Mutations in a nanobody directed at a DUF2790 domain-containing protein

The target was a DUF2790 domain-containing protein from Oceanospirillaceae.

Target sequence: MSRLSYVLKYLTVIGILGFYGIAASAECRDFDAIAAANAKAASYFKDGEVFHPAVVQKVHNTSGRKEIASYIKTGEKRYSIFTLVDAECKVKFRKRTRQGD

Starting nanobody, numbered sequentially along the chain: QVQLQESGGGLVQAGGSLRLSCTTSGFFFPYYTFSWFRQAPGEEREFVGAIKPLSGKTDYADSVEGRFTISRDNAKNTFYLQMNSLKTEDTAVYYCARFAPYSPDIRDPESYDVWGQGTQVTVSS

Co-folded model of the target and the binder:
């Protein structure tokens, strides 16, 4: 009967979990930051659609803020939308440029 | 862990209705585009429809437009497929999927980075 070995396995797992504090390094991870940036950027247009992968252009060391370029089309017009995403995944507009000009 | 899980599939008579759910976890749900795909035996995976974040704007395949409706509930991290006026041709395994945020084509299965395991929908005549 191996019921004692199950108890020992569970005790080991509990001890390991004590070393991983979730609150120790809060940030808006790149996948979520890109999703947030693209969603906000597309929302500036009635029919905005992403047409090219977004780029994380810069990660600020201390604040963890991320400068992201999103690429949005509406009809035949194409725009670059530059945003700043903070550690809580909140998006601030920075600037917009139209491609092909 | 990023997870998507479909539920609500089953057997239904032609002309009937069925509601699928996709419950998600492990990511910041409100900012993602989500889609439904389906696959009948011996066929390629087919786009059914998508729902965008924020605006909630939807896009549908021609074959289901007017009969199917996608909605989302950000508070529950869940999105839905309401299927009305079902036809035998709608018989398939239905998959929910998360659009990869850097991908360009909402209708291309290769643009989706996380998939559910699928739920069977069978429409009998």
């Amino acid at each position: 009967m191996s019921r004692l070995s199950y108890v020992l396995k569970y005790l080991t797992v509990i001890g390991i979990l004590g070393f991983y504090g979730i609150a120790a390094s809060a940030e808006c991870r790149d996948f979520d930051a890109i999703a947030a940036a693209n969603a906000k950027a597309a929302s500036y247009f009635k029919d905005g659609e992403v047409f090219h992968p977004a780029v994380v252009q810069k990660v600020h060391n201390t604040s963890g803020r991320k400068e992201i370029a999103s690429y949005i089309k509406t009809g035949e017009k194409r725009y670059s939308i530059f945003t700043l995403v903070d550690a809580e995944c909140k998006v601030k507009f920075r600037k917009r440029t139209r491609q092909g000009d | 862990q990023v997870q998507l899980q479909e539920s609500g599939g089953g057997l239904v008579q032609a002309g009937g209705s069925l509601r699928l759910s996709c419950t998600t976890s492990g990511f910041f749900f409100p900012y993602y585009t989500f889609s439904w795909f389906r696959q009948a035996p011996g066929e390629e995976r087919e786009f059914v429809g998508a729902i965008k974040p924020l605006s909630g704007k939807t896009d549908y395949a021609d074959s289901v437009e007017g009969r199917f409706t996608i909605s989302r509930d950000n508070a529950k991290n869940t999105f839905y497929l309401q299927m009305n006026s079902l036809k035998t041709e709608d018989t398939a395994v239905y998959y929910c999927a998360r659009f990869a945020p850097y991908s360009p084509d909402i209708r291309d299965p290769e643009s989706y980075d996380v998939w559910g395991q699928g739920t069977q929908v069978t429409v009998s005549s």

All structures and effects on binding described here came from computational prediction, and none was measured in a laboratory.

(1) R98F probably impaired binding relative to the starting design, the first incumbent. R98, in the binder's CDR3, had only grazed F31 in a helical part of the target. Phenylalanine offered an aromatic partner for that ring, but removed a charge and a long, flexible chain. The variant could not be placed reliably on the target, so its contacts gave no explanation, and R98 was retained.

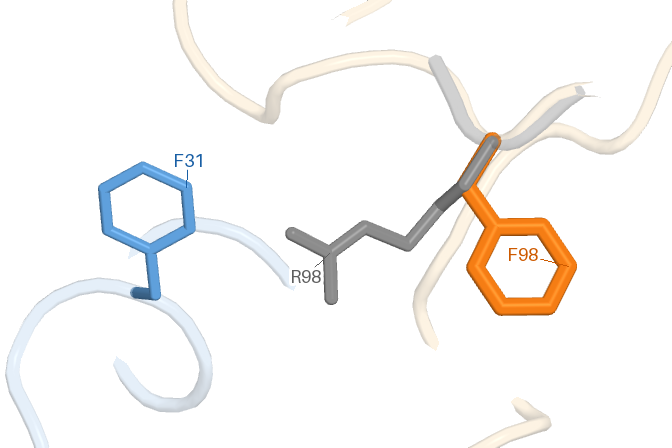
R98F beside target F31, with the variant laid onto the earlier design's pose and the old side chain in gray, the new one in orange and the target in blue. Here and below, any dashes link polar atoms that lie close in one sampled model; the discussion ignores those that don't recur across predictions.

(2) Applied to the starting binder, K52G was predicted to be detrimental to binding. The CDR2 lysine had lain at the edge of contact with target loop residues G48 and E49, and the glycine variant had no dependable bound position. Losing a positive charge near E49 may have mattered, as may the extra backbone freedom that glycine brings. The mutation was dropped.

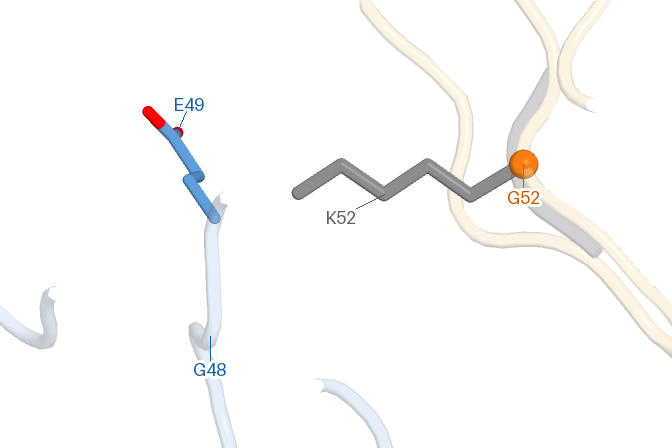
K52G near target G48 and E49, with the variant laid onto the earlier design's pose.

(3) In comparison with the incumbent, the binder carrying Y32F showed a loss of predicted affinity. Y32 of CDR1 had rested against target F31 and A35 while hydrogen bonding to target D32 and the backbone of F31. Phenylalanine kept the ring without the hydroxyl, and no convincing complex emerged. This suggested that the hydroxyl helped to anchor the binder, and tyrosine stayed.

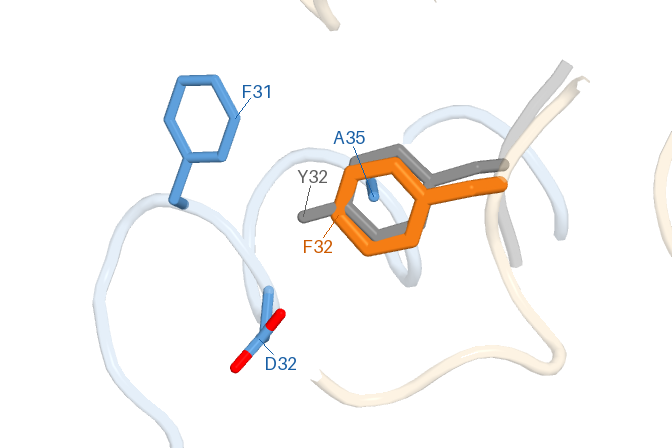
Y32F with target F31, D32 and A35.

(4) The affinity computed for S103V marked no real departure from the incumbent. The CDR3 serine had brushed target V50, and valine found no lasting partner. Elsewhere, the backbone of binder G26 gained a hydrogen bond to target R29, and binder L54 met target K40, without evident benefit. Position 103 appeared peripheral, and the mutation was not carried forward.

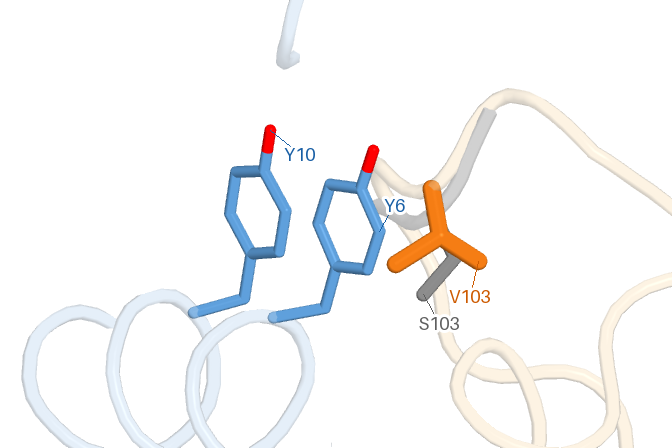
S103V with target Y6 and Y10, the old binder laid onto the new pose.

(5) As for P104V, the binder was predicted to bind far better. Proline at this CDR3 position had scarcely reached target V50, whereas valine lay against F51 and H52 of the same loop. Binder Y31 and L54 also gained contact with target C89 and K40, respectively, while binder Y102 left target P53. Releasing proline's backbone constraint plausibly let a compact hydrophobic side chain settle against the aromatic residues of the target loop. This design became the incumbent.

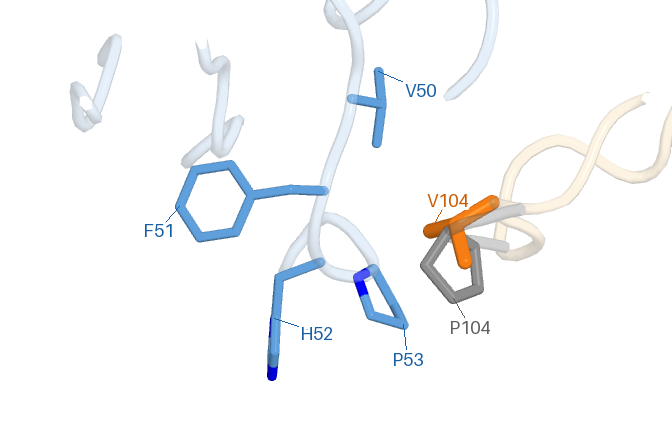
P104V with target V50, F51, H52 and P53.

(6) For predicted binding, the combination of L54Y, P101L and V104W was very harmful. In the incumbent, L54 of CDR2 had touched target A39 and K40, and V104 had touched target F51 and H52. P101 of CDR3 had fitted against target F31, I34 and A35, with a backbone hydrogen bond to N38. With all three side chains enlarged, the binder had no credible placement. Crowding was a reasonable inference, although no single mutation could be blamed, and none was kept.

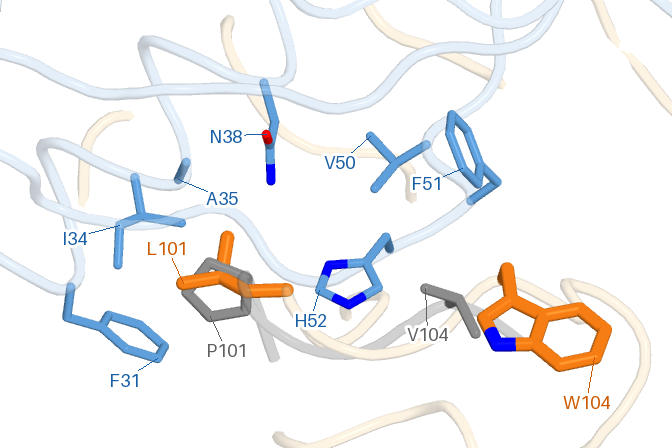
P101L and V104W with target F31, I34, A35, N38, V50, F51 and H52.

(7) Y32Q probably weakened binding. Glutamine preserved the hydrogen bond to target D32, but lost tyrosine's bond to the target F31 backbone and its packing against A35. Binder D113 gained contact with target F31, while binder Y31 and L54 parted from target C89 and K40. Taken with Y32F, this implied that neither a ring nor a polar group sufficed alone. The incumbent stood.

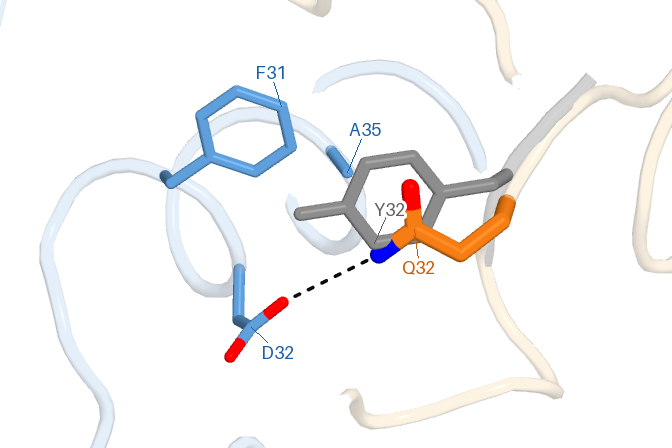
Y32Q with target F31, D32 and A35.

(8) Introduced at the same position, Y32E was predicted to be detrimental. Tyrosine's hydrogen bonds and packing gave way to a carboxylate close to target D32, where the like charges would be expected to repel. Binder Y31 also lost contact with target C89, and the backbone of binder P101 lost its bond to target N38. Tyrosine was again retained.

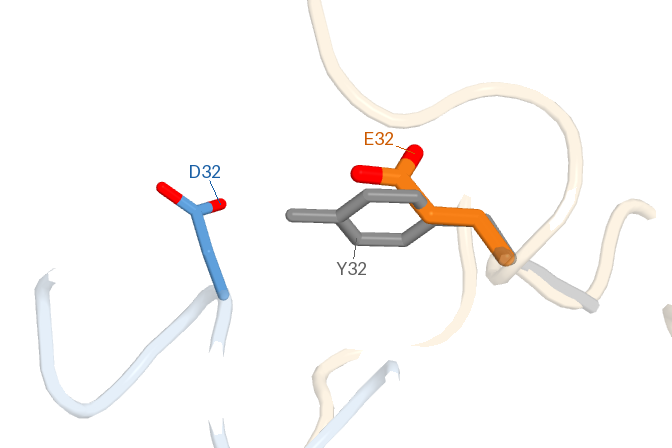
Y32E beside target D32, with the old binder laid onto the new pose.

(9) Compared with the incumbent, the binder carrying F28P showed a gain in computed affinity. The CDR1 phenylalanine had contacted target D32 and C89. Proline kept only the contact with D32, and binder L54 additionally reached target S43. Since the smaller residue touched less of the target, the benefit may have come from a stiffer CDR1 or a small shift in how the binder sat. The new incumbent carried F28P and P104V.

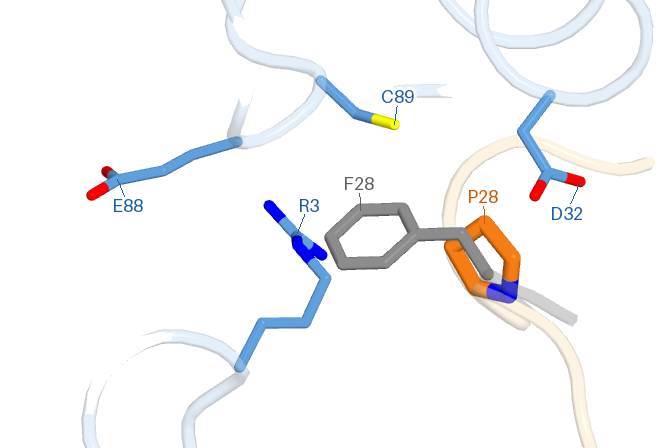
F28P with target R3, D32, E88 and C89.

(10) The affinity predicted for Y31F, Y32H and R98E together fell far below that of the incumbent. Phenylalanine at binder position 31 still lay against target A35, A36 and C89, but lacked the hydrogen bond to the C89 backbone. Histidine kept the partners of Y32, and glutamate touched target F31, as R98 by then did. Binder V104 gained target P53, whereas L54 lost target S43 and P101 lost its bond to target N38. That lost bond, or the charge reversal near an acidic stretch of the target, may have contributed, but the causes were not separated. The design was set aside.

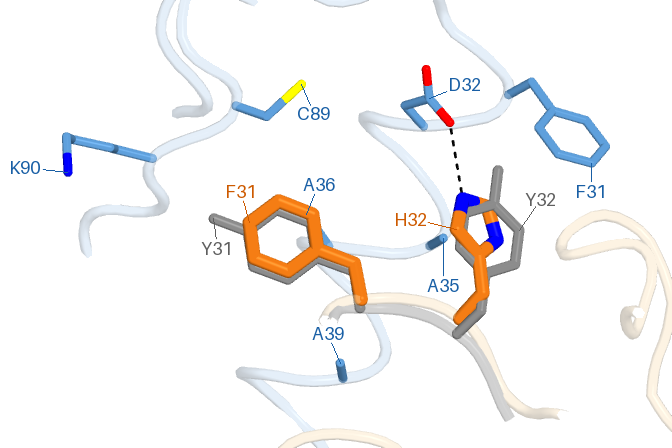
Y31F and Y32H with target F31, D32, A35, A36, A39, C89 and K90.

(11) With P28Y, P53F and L54Y, the modelled binder ended up binding far worse. Tyrosine at position 28 gave up proline's contact with target D32. In CDR2, F53 reached target A42 as well as A39, while Y54 kept A39 and lost S43. Binder K52 gained a salt bridge to target E49, and binder Y31 lost its packing against target C89. The large rings may have unsettled the fit against the helical surface, with the new salt bridge unable to compensate. The incumbent was unchanged.

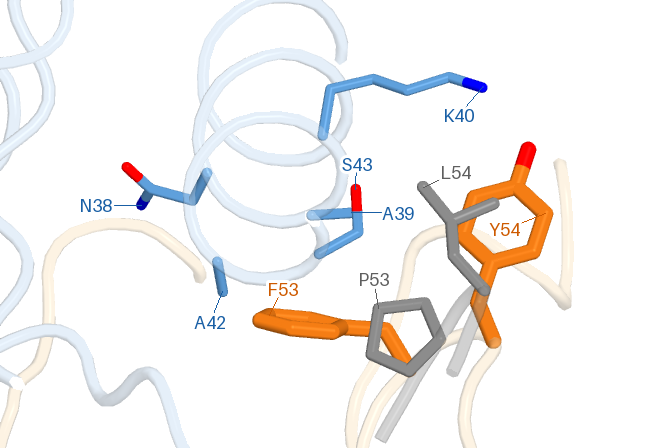
L54Y and P53F with target N38, A39, K40, A42 and S43.

(12) For binding to the target, the set P28K, Y31W and R98V was computed to be very harmful. Lysine touched target D32 and C89. Tryptophan stayed on target A35 and A36, but lost both the packing and the hydrogen bond that tyrosine had made with C89. Valine no longer held target F31, presumably being too short, and binder L54 left target S43. Every replacement of R98 had thus accompanied a predicted decline, although only R98F was examined alone. None of these mutations was kept.

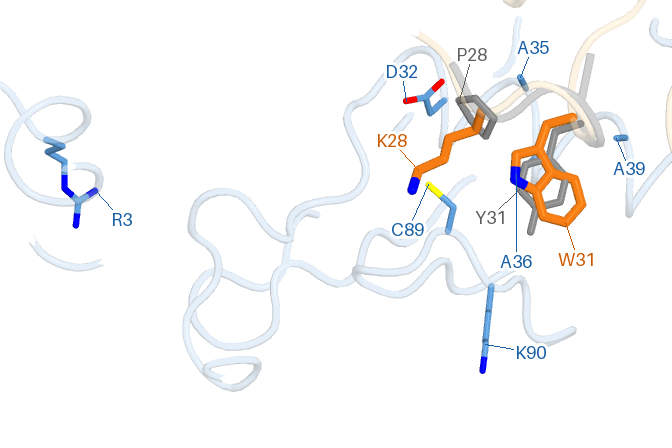
Y31W and P28K with target R3, D32, A35, A36, A39, C89 and K90.

(13) L54G probably impaired binding. Leucine had covered target A39 and S43, and glycine made no persistent contact. No other contact changed, so the result pointed to useful packing by this CDR2 side chain, although greater loop flexibility could also have played a part. Leucine remained.

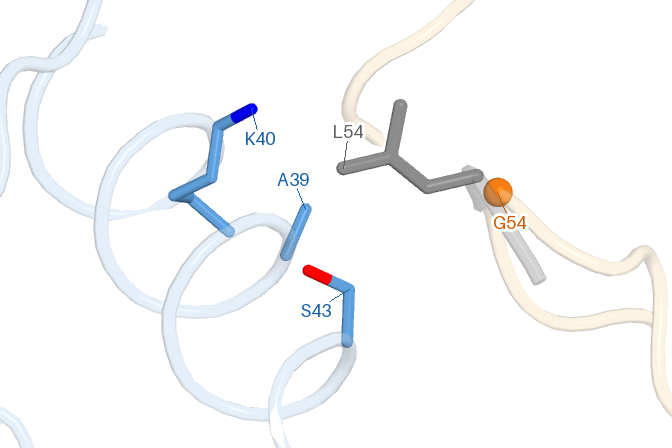
L54G with target A39, K40 and S43.

(14) Applied together to CDR3, A100N, Y102L and E110S were predicted to be beneficial. Asparagine reached target F31, where alanine had made no stable contact. Leucine kept tyrosine's contact with target I34 but not with F31, and position 110 had no regular partner before or after. The new packing at position 100 was a possible source of the gain, but the mutations were not isolated. All three passed into the new incumbent.

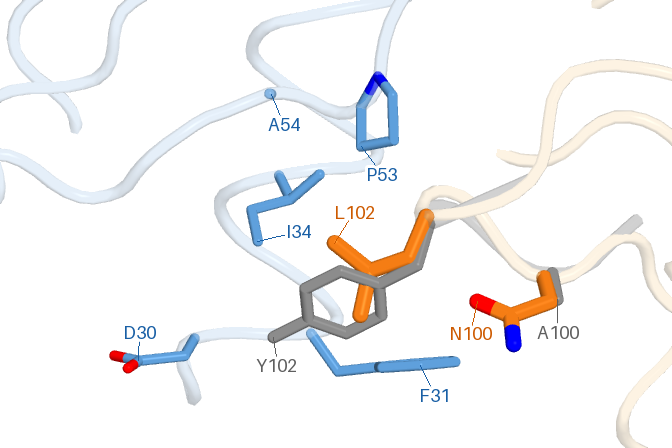
Y102L and A100N with target D30, F31, I34, P53 and A54.

(15) Relative to the incumbent, the binder carrying N100S showed essentially no change in predicted affinity. The shorter serine only skimmed target F31, while binder L102 came into contact with that residue. One contact may have offset the other, and either small polar side chain seemed acceptable here. N100 was retained.

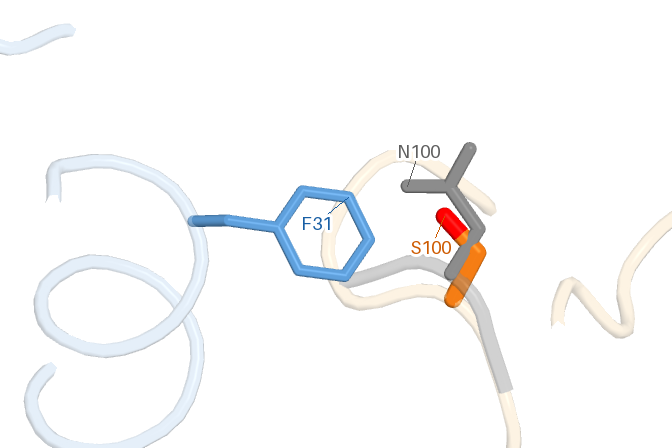
N100S beside target F31.

(16) The affinity computed for P30E with L102Y was an improvement over the incumbent. The restored tyrosine spanned target F31 and I34, where leucine had met only I34. Position 30 of CDR1 had no consistent target contact as either proline or glutamate. Broader aromatic packing was the most visible explanation, although an effect of P30E on loop shape or charge could not be excluded. Both mutations were carried forward.

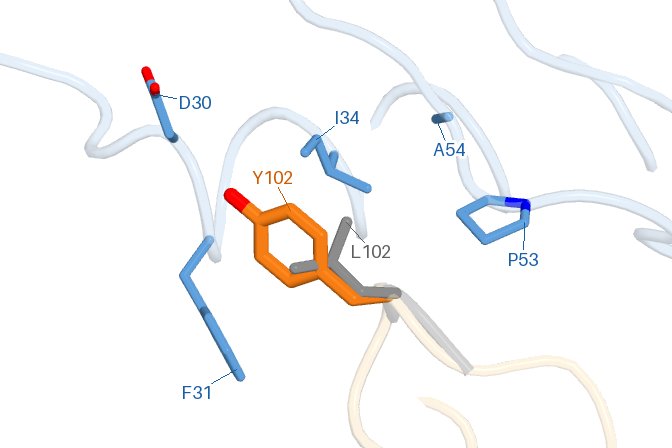
L102Y with target D30, F31, I34, P53 and A54.

(17) As for Y31D, the binder was expected to bind about as well as before. Aspartate remained against target A35 and A36, but gave up tyrosine's contacts with A39 and C89, including the hydrogen bond to the C89 backbone. The contacts did not explain this tolerance. It suggested that the bond was dispensable, and cautioned against blaming its loss for the outcomes of designs 10 and 12. The incumbent kept Y31.

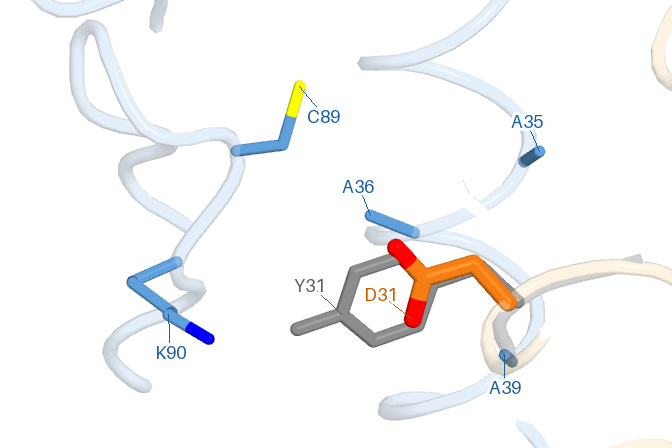
Y31D with target A35, A36, A39, C89 and K90.

(18) For modelled binding, N100I was harmful. Isoleucine touched target F31 just as asparagine had, so no change of partner accounted for the decline. Because serine had been tolerated, the position may have suited a small polar residue better than a branched hydrophobic one, despite the neighbouring ring. The mutation was discarded.

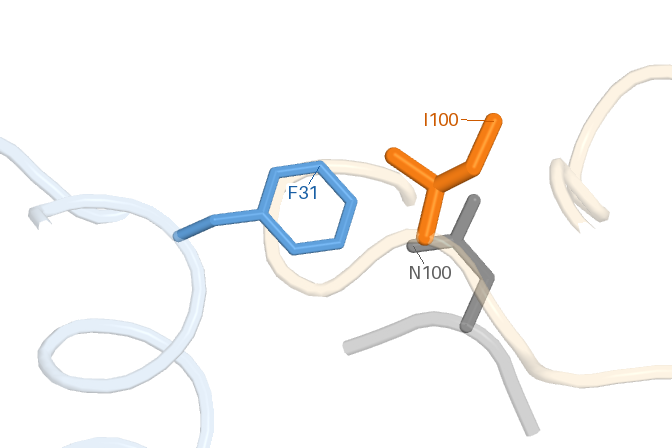
N100I beside target F31.

(19) L54Y, N100L and Y102D together probably impaired binding severely. Y54 kept leucine's contacts with target A39, K40 and S43, and L100 still met target F31. Aspartate at position 102 left target F31 and I34, instead touching target P53 and hydrogen bonding to the backbone of A54. Binder V104 also lost target H52. Removing aromatic cover from a hydrophobic patch was a plausible cause, though the other two mutations may have shared in it. The incumbent stood.

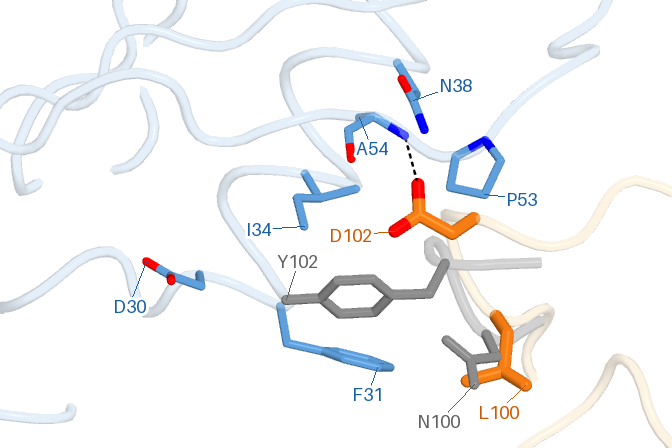
Y102D and N100L with target D30, F31, I34, N38, P53 and A54.

The best design overall was design 16, which was predicted to bind far better than the start and had a confidently modelled interface. It carried F28P, P30E, A100N, P104V and E110S, with position 102 returned to tyrosine.

Final sequence: QVQLQESGGGLVQAGGSLRLSCTTSGFPFEYYTFSWFRQAPGEEREFVGAIKPLSGKTDYADSVEGRFTISRDNAKNTFYLQMNSLKTEDTAVYYCARFNPYSVDIRDPSSYDVWGQGTQVTVSS

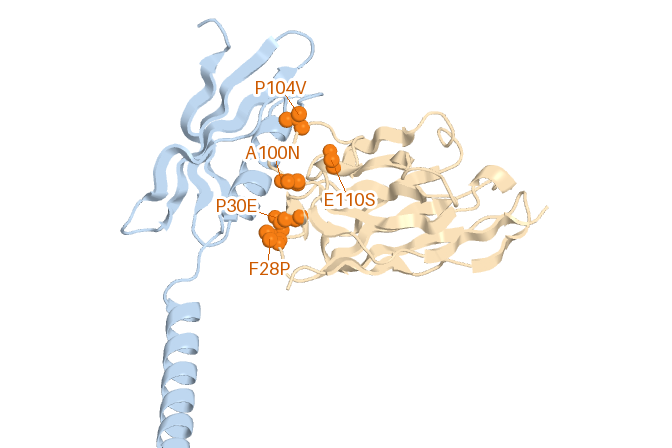
The whole final complex, with the target in pale blue, the binder in pale orange and the side chains that differ from the start as orange spheres.

The predictions favored a binder that covered the target's helical surface from F31 to S43 and also reached the loop that followed. Target F31 was the centre, surrounded by binder Y32, R98, N100, P101, Y102 and D113. Position 32 was best served by tyrosine, which combined ring packing with a hydrogen bond to target D32. Arginine was preferred at 98 and a small polar residue at 100. Proline at 101, with its backbone bond to target N38, and tyrosine at 102 were also favored, although that evidence came only from combined mutations.

Around this centre, the predictions favored valine at binder position 104 against target V50, F51 and H52, the largest gain from a single mutation. They also favored proline at 28, lysine at 52 and leucine at 54. Binder K57 formed a salt bridge with target D47 but was never varied, and positions 31 and 103 each tolerated a substitution. The changes to avoid, on the same computed evidence, were an acidic residue at 32, glycine at 52 or 54, a branched hydrophobic residue at 100, and the enlargement of several interface side chains at once.